The starting design is a helical minibinder of 64 residues, modelled against a patch of strands and loops on its target, a restriction endonuclease type IV Mrr domain-containing protein from Candidatus Woesearchaeota. All structures and binding effects here are computed predictions, not experimental measurements.

Target sequence: MGHHTPRRACSKKPCATVGSARKATSTMGQRFERYCAQLYRDAGYRGVRHNVLYTIDKMKVQIDLVYRVRLHERFAECKYRTSDEVGLDEVAKFASQLSLLSVPGKRAEMLTNSTYTLRAAAYAQQQGILLYDLEDLTRMEASRASLLTRLTNRVPDVQRLIRRA

Starting design: MEELIEEILEAILDAVDDGNDDAAREAFREGKASGIDPAEIMRRAERVSLSNRPEFERILGPLA

Backbone model:
């Protein structure tokens, strides 16, 4: 068959499926990132991108979510948690990434489906980093809900939305 | 003058975010026609958006 068959993935014949990595489900962290990106797009923010890679002096820094408000980029980190809060170490790590990019904390925020420890919140405030928890995400969902949804007073189920992202 | 530069810049940023290369070029040309230094437009765009620097060079570099 030609030189190794023009296409490894035969069109209609029983051929090797794309490897198991293609069929692997997304991690909940990846789903949460996609969910947050779409939430921000639906809220009307411009230039929403996720998993943005920056190269600074041959160093690589990846930011989960970047978007634009008029003439300012904003930077967001998305933290999915199953059973615990977001702690100081996660905020400090994000602050260090922002420092490498020369981005002030006032241009940044974190998003979680959980909450933040008191120490995390205190440090974020010191750095100017905004913190959004599950209650904040629920409020954001409610504010963008369809007219029908708002008229029926249904409370958004953010956890379900994340699982389906 | 500052307001005009910012309007041009926002139009460029919007167009690039939308993937509309022609709209970005049009806004850039309008800035030049209005007397704005093309190099200033480029510097400001690159300062605003770290992530779009390659796109600014690709789309607008030939016009600068």
């Amino acid at each position: 068959m030609g030189h190794h068959t023009p296409r490894r993935a035969c069109s209609k014949k029983p051929c090797a499926t794309v490897g198991s990595a293609r069929k692997a489900t997304s991690t909940m962290g990846q789903r949460f990132e996609r969910y947050c990106a779409q939430l921000y797009r639906d809220a009307g923010y411009r230039g929403v991108r996720h998993n943005v890679l920056y190269t600074i002096d041959k160093m690589k820094v990846q930011i989960d979510l970047v978007y634009r408000v008029r003439l300012h980029e904003r930077f967001a980190e998305c933290k999915y948690r199953t059973s615990d809060e977001v702690g100081l170490d996660e905020v400090a790590k994000f602050a260090s990434q922002l420092s490498l990019l020369s981005v002030p904390g006032k241009r940044a925020e974190m998003l979680t489906n959980s909450t933040y420890t008191l120490r995390a919140a205190a440090y974020a405030q010191q750095q100017g980093i905004l913190l959004y928890d599950l209650e904040d995400l629920t409020r954001m969902e409610a504010s963008r809900a369809s007219l029908l949804t708002r008229l029926t007073n249904r409370v958004p189920d953010v956890q379900r939305l994340i699982r389906r992202a | 003058m500052e307001e005009l530069i910012e309007e041009i810049l926002e139009a460029i940023l919007d167009a690039v975010d939308d993937g509309n290369d022609d709209a970005a070029r049009e806004a850039f040309r309008e800035g030049k026609a209005s007397g704005i230094d093309p190099a200033e437009i480029m510097r400001r765009a690159e300062r605003v958006s770290l992530s779009n620097r390659p796109e600014f060079e690709r789309i607008l570099g030939p016009l600068a």

The binder's first helix lays Glu6, Leu9 and Glu10 against target Leu71, and Leu13 against target Arg68. Further along that helix, Asp14, Asp17 and Asp18 share out salt bridges to target Arg46 and Arg68.

A second stretch of the binder, where helix 3 turns into helix 4, completes the interface. There Val48 touches target Leu71, Ser49 and the Leu50 backbone hydrogen-bond to target Glu73, and Ser51 hydrogen-bonds to target Arg49 and Glu73. Each design below mutates the current lead, the best binder so far.

## Design 1: Positions 21 and 51

Which way does affinity move with Asp21 to Glu and Ser51 to Ile? Sharply downward, the model predicts, and the starting design remains the lead.

Binder Asp21, in helix 2, has no lasting contact with the target, so suspicion falls on position 51. Isoleucine lacks the hydroxyl that serine offers target Arg49 and Glu73. The variant cannot be placed reliably on the target, however, so this is an inference.

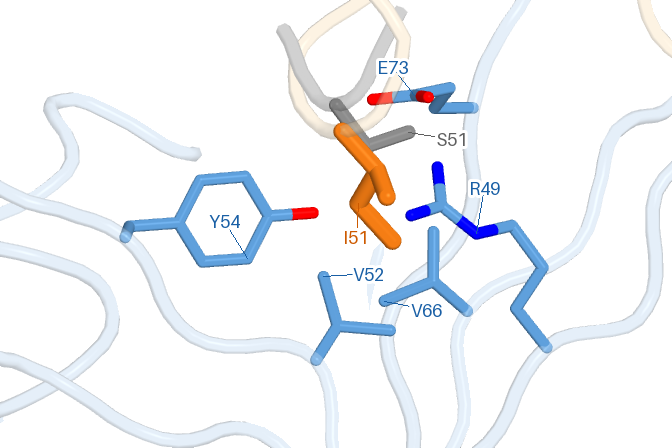
Ser51 to Ile, overlaid on the earlier pose near target Arg49, Tyr54 and Glu73, with the old side chain gray, the new one orange and target residues blue. Throughout, dashed lines are the polar contacts of just the one model drawn; only those that persist from model to model count as bonds in the text.

## Design 2: Positions 13 and 14

Are Leu13 to Lys and Asp14 to Asn expected to increase affinity? No, a large decrease is expected.

In the current lead, Leu13 rests against target Arg68, while Asp14 pairs with target Arg46 and Arg68. Adding a positive charge and removing a negative one plausibly suits these arginines poorly, though there is no dependable pose to inspect.

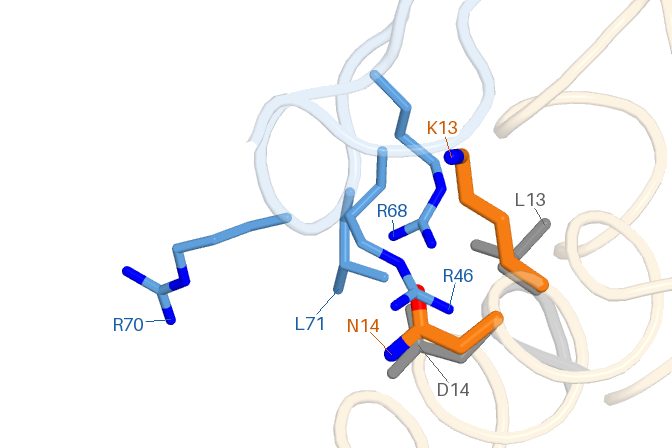
Leu13 to Lys and Asp14 to Asn, overlaid on the earlier pose beside target Arg46 and Arg68.

## Design 3: Positions 6 and 13

Do Glu6 to Asn and Leu13 to Lys raise, lower or preserve binding? They greatly lower predicted binding.

Binder Glu6 normally touches target Leu71, but this variant finds no clear placement. Lysine at 13 is common to this design and the last, which suggests that a positive side chain is unwelcome beside target Arg68.

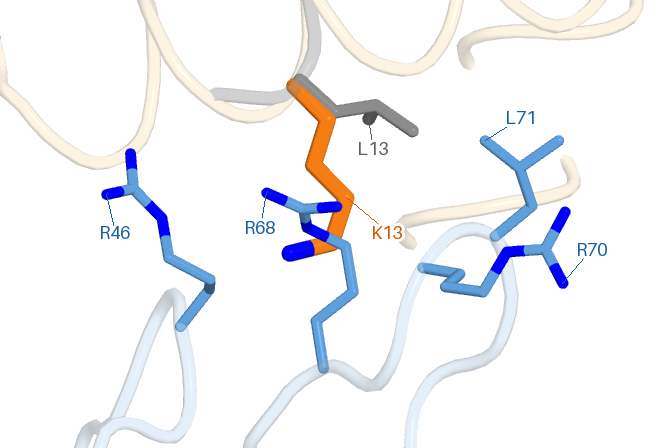
Leu13 to Lys, superimposed on the earlier pose with target Arg68, Arg70 and Leu71.

## Design 4: Positions 17, 48 and 51

Do Asp17 to Glu, Val48 to Leu and Ser51 to Glu undermine what the current lead does well? Yes, modelled binding is far weaker, with no trustworthy pose.

All three mutations enlarge a side chain already in contact: Asp17 with target Gly47 and Arg68, Val48 with target Leu71, and Ser51 with target Arg49, Tyr54 and Glu73. Crowding is a reasonable guess, but the effects cannot be separated.

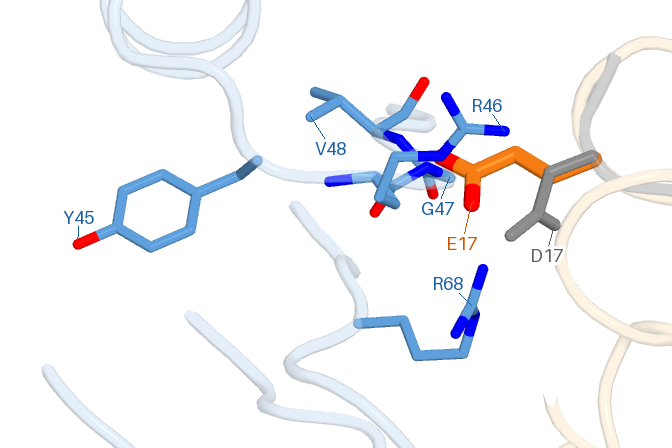
Asp17 to Glu, overlaid on the earlier pose near target Arg46, Gly47 and Arg68.

## Design 5: Positions 17, 50 and 51

Do Asp17 to Glu, Leu50 to Pro and Ser51 to Glu make a better or a worse binder? A much worse one, by prediction.

The two glutamates return, now with a proline replacing the leucine that leans on target Tyr54. Proline also has no backbone NH to donate to target Glu73. Without a settled pose, it is unclear whether either difference matters.

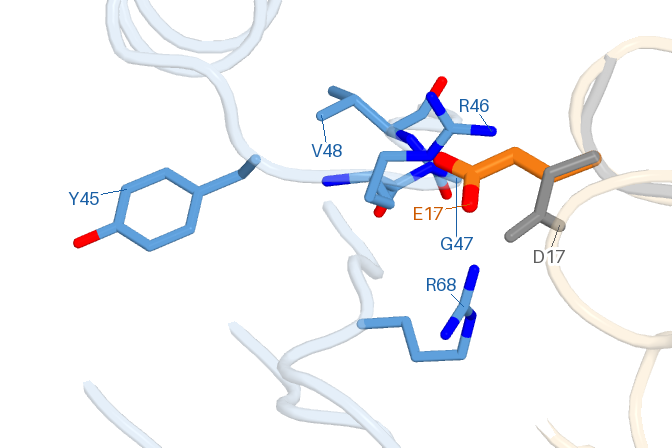
Asp17 to Glu in this variant, laid over the earlier pose with target Arg46, Gly47 and Arg68.

## Design 6: Positions 17, 29 and 51

In which direction do Asp17 to Glu, Arg29 to Glu and Ser51 to Glu shift affinity? Downward; it is predicted to drop.

Binder Glu17 forms salt bridges with target Arg46 and Arg68 and a hydrogen bond to the target's Gly47 backbone. Binder Glu51 pairs with target Arg49, while position 29 stays out of contact. But the pose shifts, and the binder loses its Ser49 hydrogen bond to target Glu73 and its Leu50 packing against target Tyr54. The new salt bridges apparently fail to repay that cost.

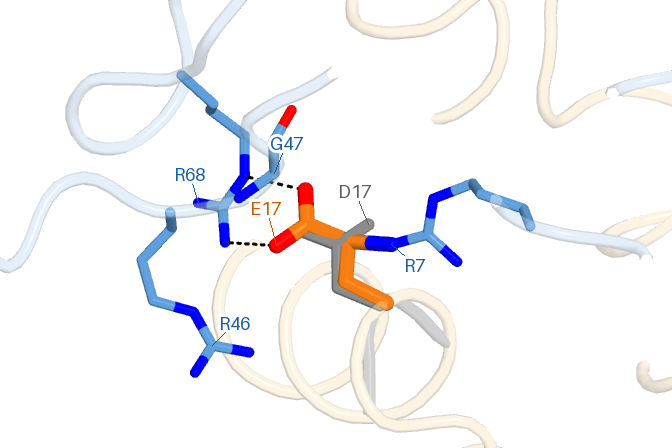
Asp17 to Glu near target Arg46, Gly47 and Arg68, with the old binder laid onto the new pose.

## Design 7: Positions 30 and 52

Should Glu30 to Leu and Asn52 to Leu increase affinity? Yes, an increase is expected, and this design becomes the current lead.

In helix 4, Asn52 only grazes target Arg49, whereas Leu52 packs against it. Arginine has a hydrocarbon stem that can suit a nonpolar neighbour. That may explain the gain, even though binder Leu9 loses touch with target Leu71. Position 30, in helix 2, makes no steady contact before or after, but could contribute indirectly. Both leucines carry forward.

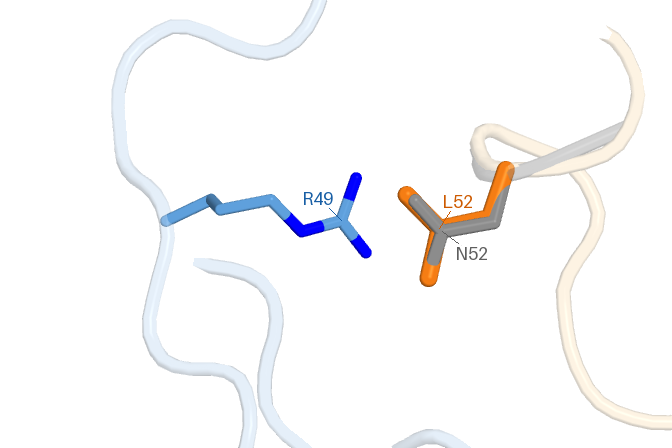
Asn52 to Leu beside target Arg49.

## Design 8: Positions 13 and 14

Do Leu13 to Gln and Asp14 to Phe strengthen, weaken or preserve binding? They are predicted to weaken it severely, leaving no reliable pose.

Glutamine puts a polar group where leucine meets target Arg68, and phenylalanine cannot make the aspartate's salt bridges to target Arg46 and Arg68. From this pair alone, either could be responsible.

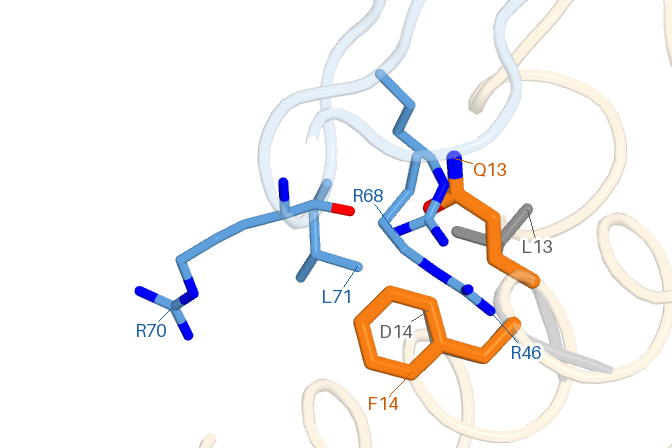
Leu13 to Gln and Asp14 to Phe, overlaid on the earlier pose by target Arg46 and Arg68.

## Design 9: Positions 13 and 50

Do Leu13 to Asp and Leu50 to Lys erode the current lead's strengths? Yes, computed binding falls a long way, and the placement becomes uncertain.

An aspartate might look like a natural partner for target Arg68. The result hints that leucine's shape and nonpolar surface matter more there than charge, although the lysine in helix 4 clouds the comparison.

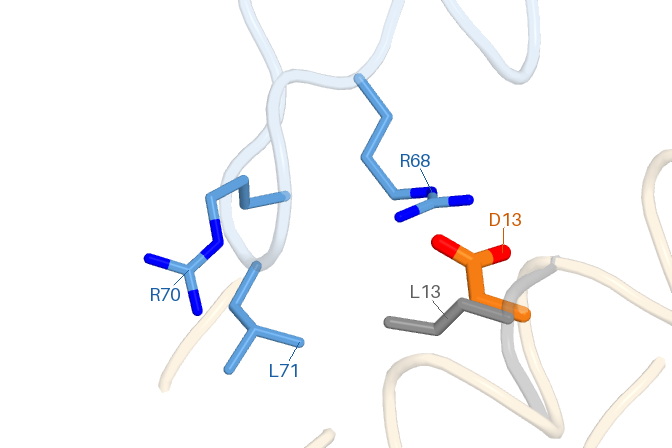
Leu13 to Asp, superimposed on the earlier pose with target Arg68, Arg70 and Leu71.

## Design 10: Position 14

Does Asp14 to Trp give a better or a worse binder? Neither; predicted binding stays comparable, and the mutation is not kept.

Tryptophan gives up both salt bridges but retains the backbone hydrogen bond and packing with target Arg46. Binder Asp17 gains a salt bridge to that arginine, perhaps compensating, while losing contact with target Gly47. The charge at position 14 appears dispensable.

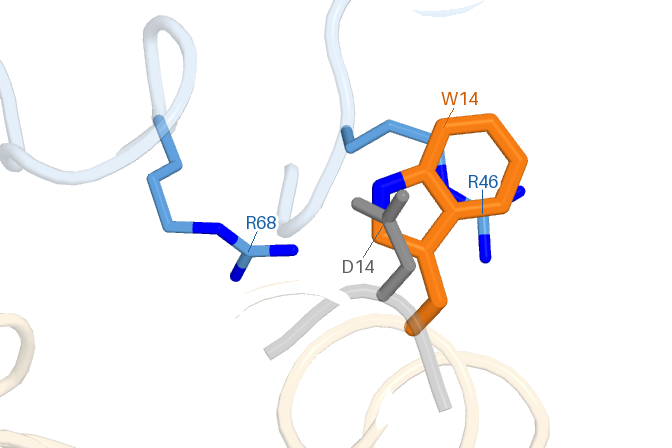
Asp14 to Trp with target Arg46 and Arg68.

## Design 11: Positions 13 and 49

Where does affinity go with Leu13 to Met and Ser49 to Asp? Steeply down in the model, which finds no convincing pose.

Methionine is nonpolar but more flexible than the leucine lying against target Arg68. In the binder's loop, aspartate replaces a hydrogen-bond partner of target Glu73 with a charge likely to repel it. Both mutations may contribute.

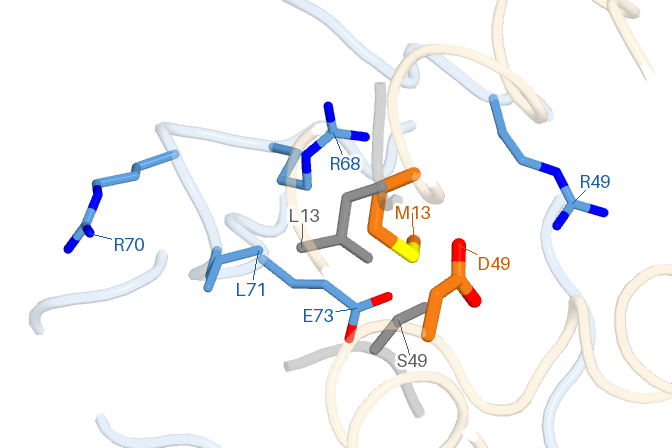
Leu13 to Met and Ser49 to Asp near target Arg68, Leu71 and Glu73.

## Design 12: Position 13

Is Leu13 to Gln, on its own, expected to increase affinity? No, a large decrease is expected.

This one mutation is enough to lose a well-defined pose. Glutamine is close to leucine in size, so the contact with target Arg68 probably depends on a branched, nonpolar side chain. It could also account for design 8 without any help from the phenylalanine.

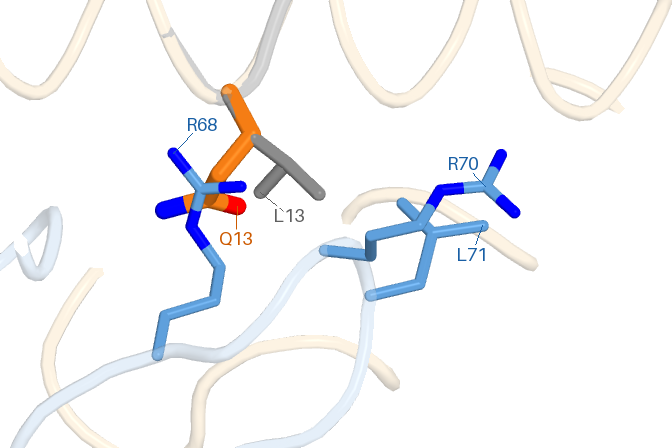
Leu13 to Gln beside target Arg68, Arg70 and Leu71.

## Design 13: Positions 18, 48 and 49

Do Asp18 to His, Val48 to Lys and Ser49 to Val raise, lower or maintain binding? They lower modelled binding drastically.

Three contacts are put at risk together: the Asp18 salt bridge to target Arg46, the Val48 packing against target Leu71, and the Ser49 hydrogen bond to target Glu73. No replacement keeps the original chemistry, and no credible pose emerges to show which matters most.

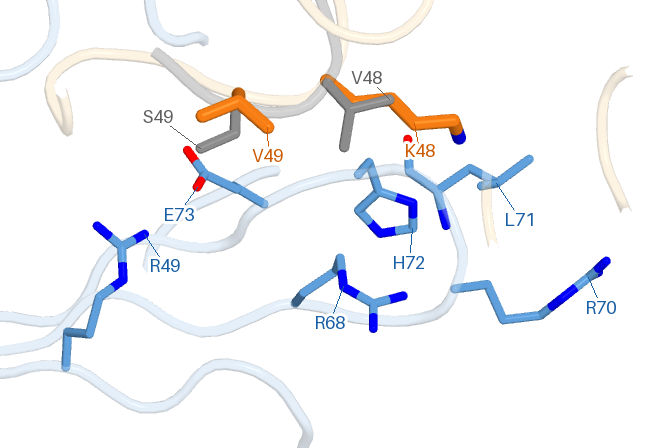
Val48 to Lys and Ser49 to Val, overlaid on the earlier pose near target Leu71 and Glu73.

## Design 14: Position 51

Does Ser51 to Asp undermine the current lead? No, it builds on it, improving predicted binding and becoming the new lead.

The serine hydrogen-bonds to target Arg49 and touches target Tyr54. Aspartate instead makes a salt bridge with that arginine and packs against target Val52, which seems to outweigh the like charge of nearby target Glu73. Binder Asp17 also switches its salt bridge from target Arg68 to Arg46. Glutamate reaches target Arg49 too in design 6, so its poorer showing may reflect its extra length or its companion mutations.

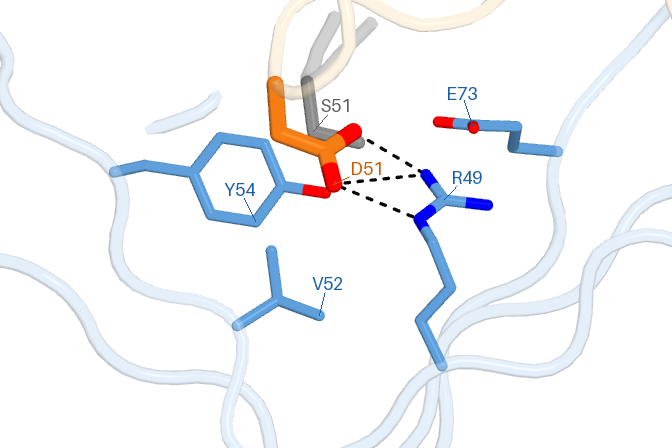
Ser51 to Asp among target Arg49, Val52, Tyr54 and Glu73.

## Design 15: Positions 14, 46 and 50

Is the binder better or worse with Asp14 to Asn, Glu46 to Ser and Leu50 to Pro? Better, by prediction, and all three join the current lead.

Asn14 keeps the backbone hydrogen bond and packing with target Arg46, and trades the salt bridges for a hydrogen bond to target Arg68. Binder position 46, in helix 3, has no steady contact either way. Leu50 has none by this stage, and Pro50 only brushes target Glu73.

These contacts do not readily explain the gain. Proline often suits the start of a helix and may steady helix 4, but no single mutation can take the credit.

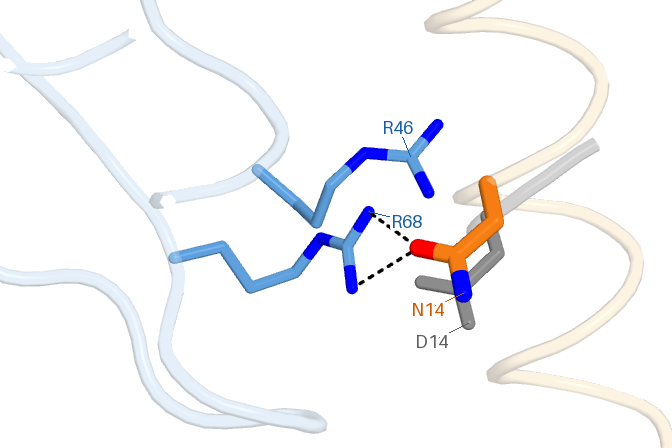
Asp14 to Asn with target Arg46 and Arg68.

## Design 16: Position 48

Which way does Val48 to Ser push affinity? Strongly downward, according to the model, which can no longer place the binder with confidence.

This valine in helix 3 sits against target Leu71. Serine is smaller and polar, so the likely cause is the loss of hydrophobic packing that holds this end of the helix on the target.

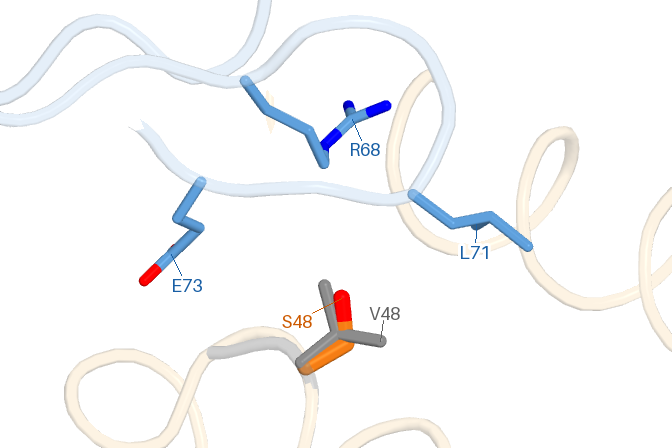
Val48 to Ser, laid over the earlier pose with target Arg68, Leu71 and Glu73.

## Design 17: Positions 6 and 51

Should Glu6 to Pro and Asp51 to Lys increase affinity? No, a steep drop is expected, with no dependable pose.

Lysine reverses the charge that pairs with target Arg49. Proline replaces a residue touching target Leu71 and may distort helix 1 from within. Either would be a plausible cause.

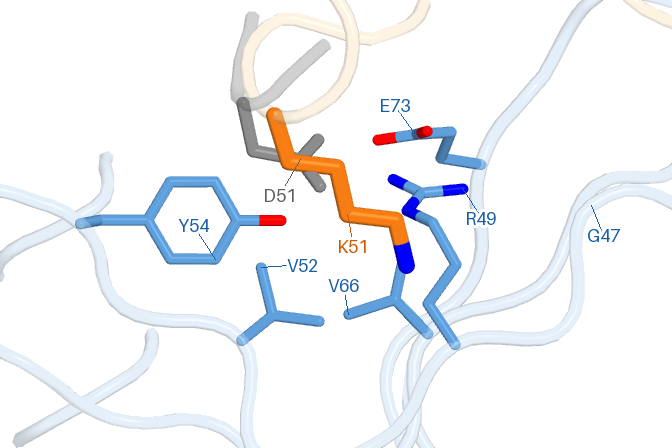
Asp51 to Lys, overlaid on the earlier pose near target Arg49, Val52 and Glu73.

## Design 18: Positions 18 and 52

Do Asp18 to Asn and Leu52 to Met raise, lower or preserve binding? They lower predicted binding by a wide margin.

At position 18, the salt bridge to target Arg46 becomes a hydrogen bond, while Met52 still lies against target Arg49 as leucine does. The lost charge is the visible suspect, though such modest contact changes do not fully explain so large a drop.

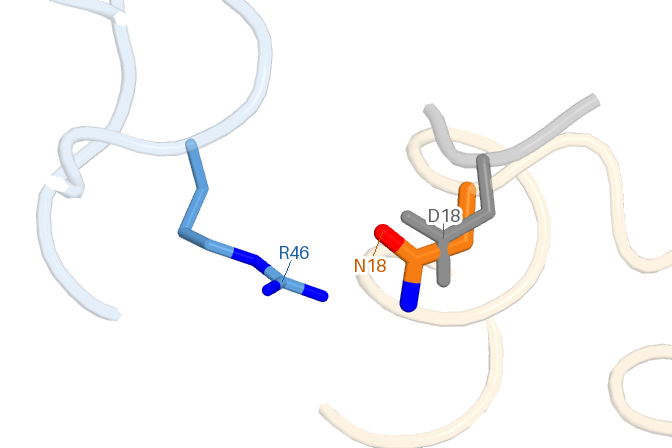
Asp18 to Asn beside target Arg46.

## Design 19: Positions 13 and 49

Do Leu13 to Asp and Ser49 to Asn undercut the current lead? Yes, computed binding is far weaker and the pose is unresolved.

Aspartate removes the nonpolar surface facing target Arg68, which fits the earlier results at position 13. Asparagine can still form hydrogen bonds, but may not match the geometry of serine's bond to target Glu73.

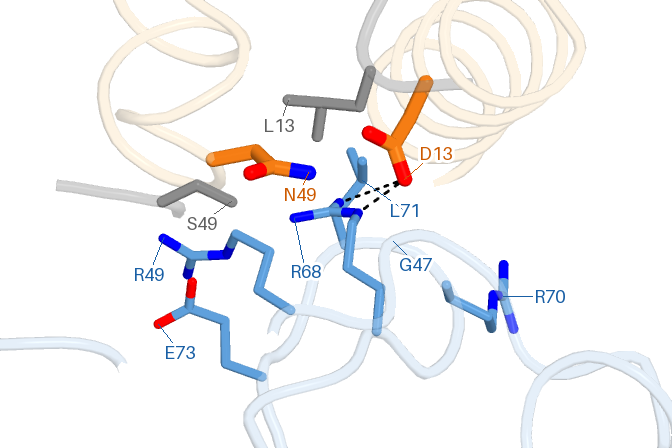
Leu13 to Asp and Ser49 to Asn near target Arg68, Leu71 and Glu73.

## What this target wants

Design 15 is the best overall, with predicted binding far better than the start and a confidently modelled interface. It carries Asp14 to Asn, Glu30 to Leu, Glu46 to Ser, Leu50 to Pro, Ser51 to Asp and Asn52 to Leu.

Final design: MEELIEEILEAILNAVDDGNDDAAREAFRLGKASGIDPAEIMRRASRVSPDLRPEFERILGPLA

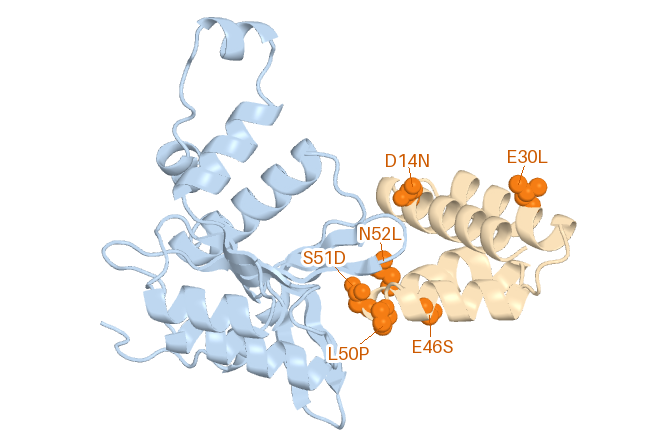
The final complex, with the target pale blue, the binder pale orange and side chains that differ from the start as orange spheres.

The predictions favor two nonpolar anchors on the binder, Leu13 against target Arg68 and Val48 against target Leu71. A single polar substitution at either is very costly, and every design that replaces them fares far worse. Binder Glu6 and Leu9 add packing around target Leu71, and Leu52 appears to suit target Arg49.

Around these anchors, the predictions favor short acidic side chains facing arginines: Asp17 and Asp18 at target Arg46, and Asp51 at target Arg49, the only improvement traced to one mutation. Binder Glu10 pairs with target Arg70, and the small, neutral Ser49 hydrogen-bonds to target Glu73. Position 14 is more forgiving, perhaps because its backbone bond to target Arg46 survives with aspartate, asparagine or tryptophan.

The clearest things to avoid are polar replacements at binder positions 13 and 48. On the weaker evidence of combined mutations, the predictions also discourage neutralizing Asp18, replacing Ser49, putting lysine or isoleucine at 51, and using glutamate at 17 and 51 together.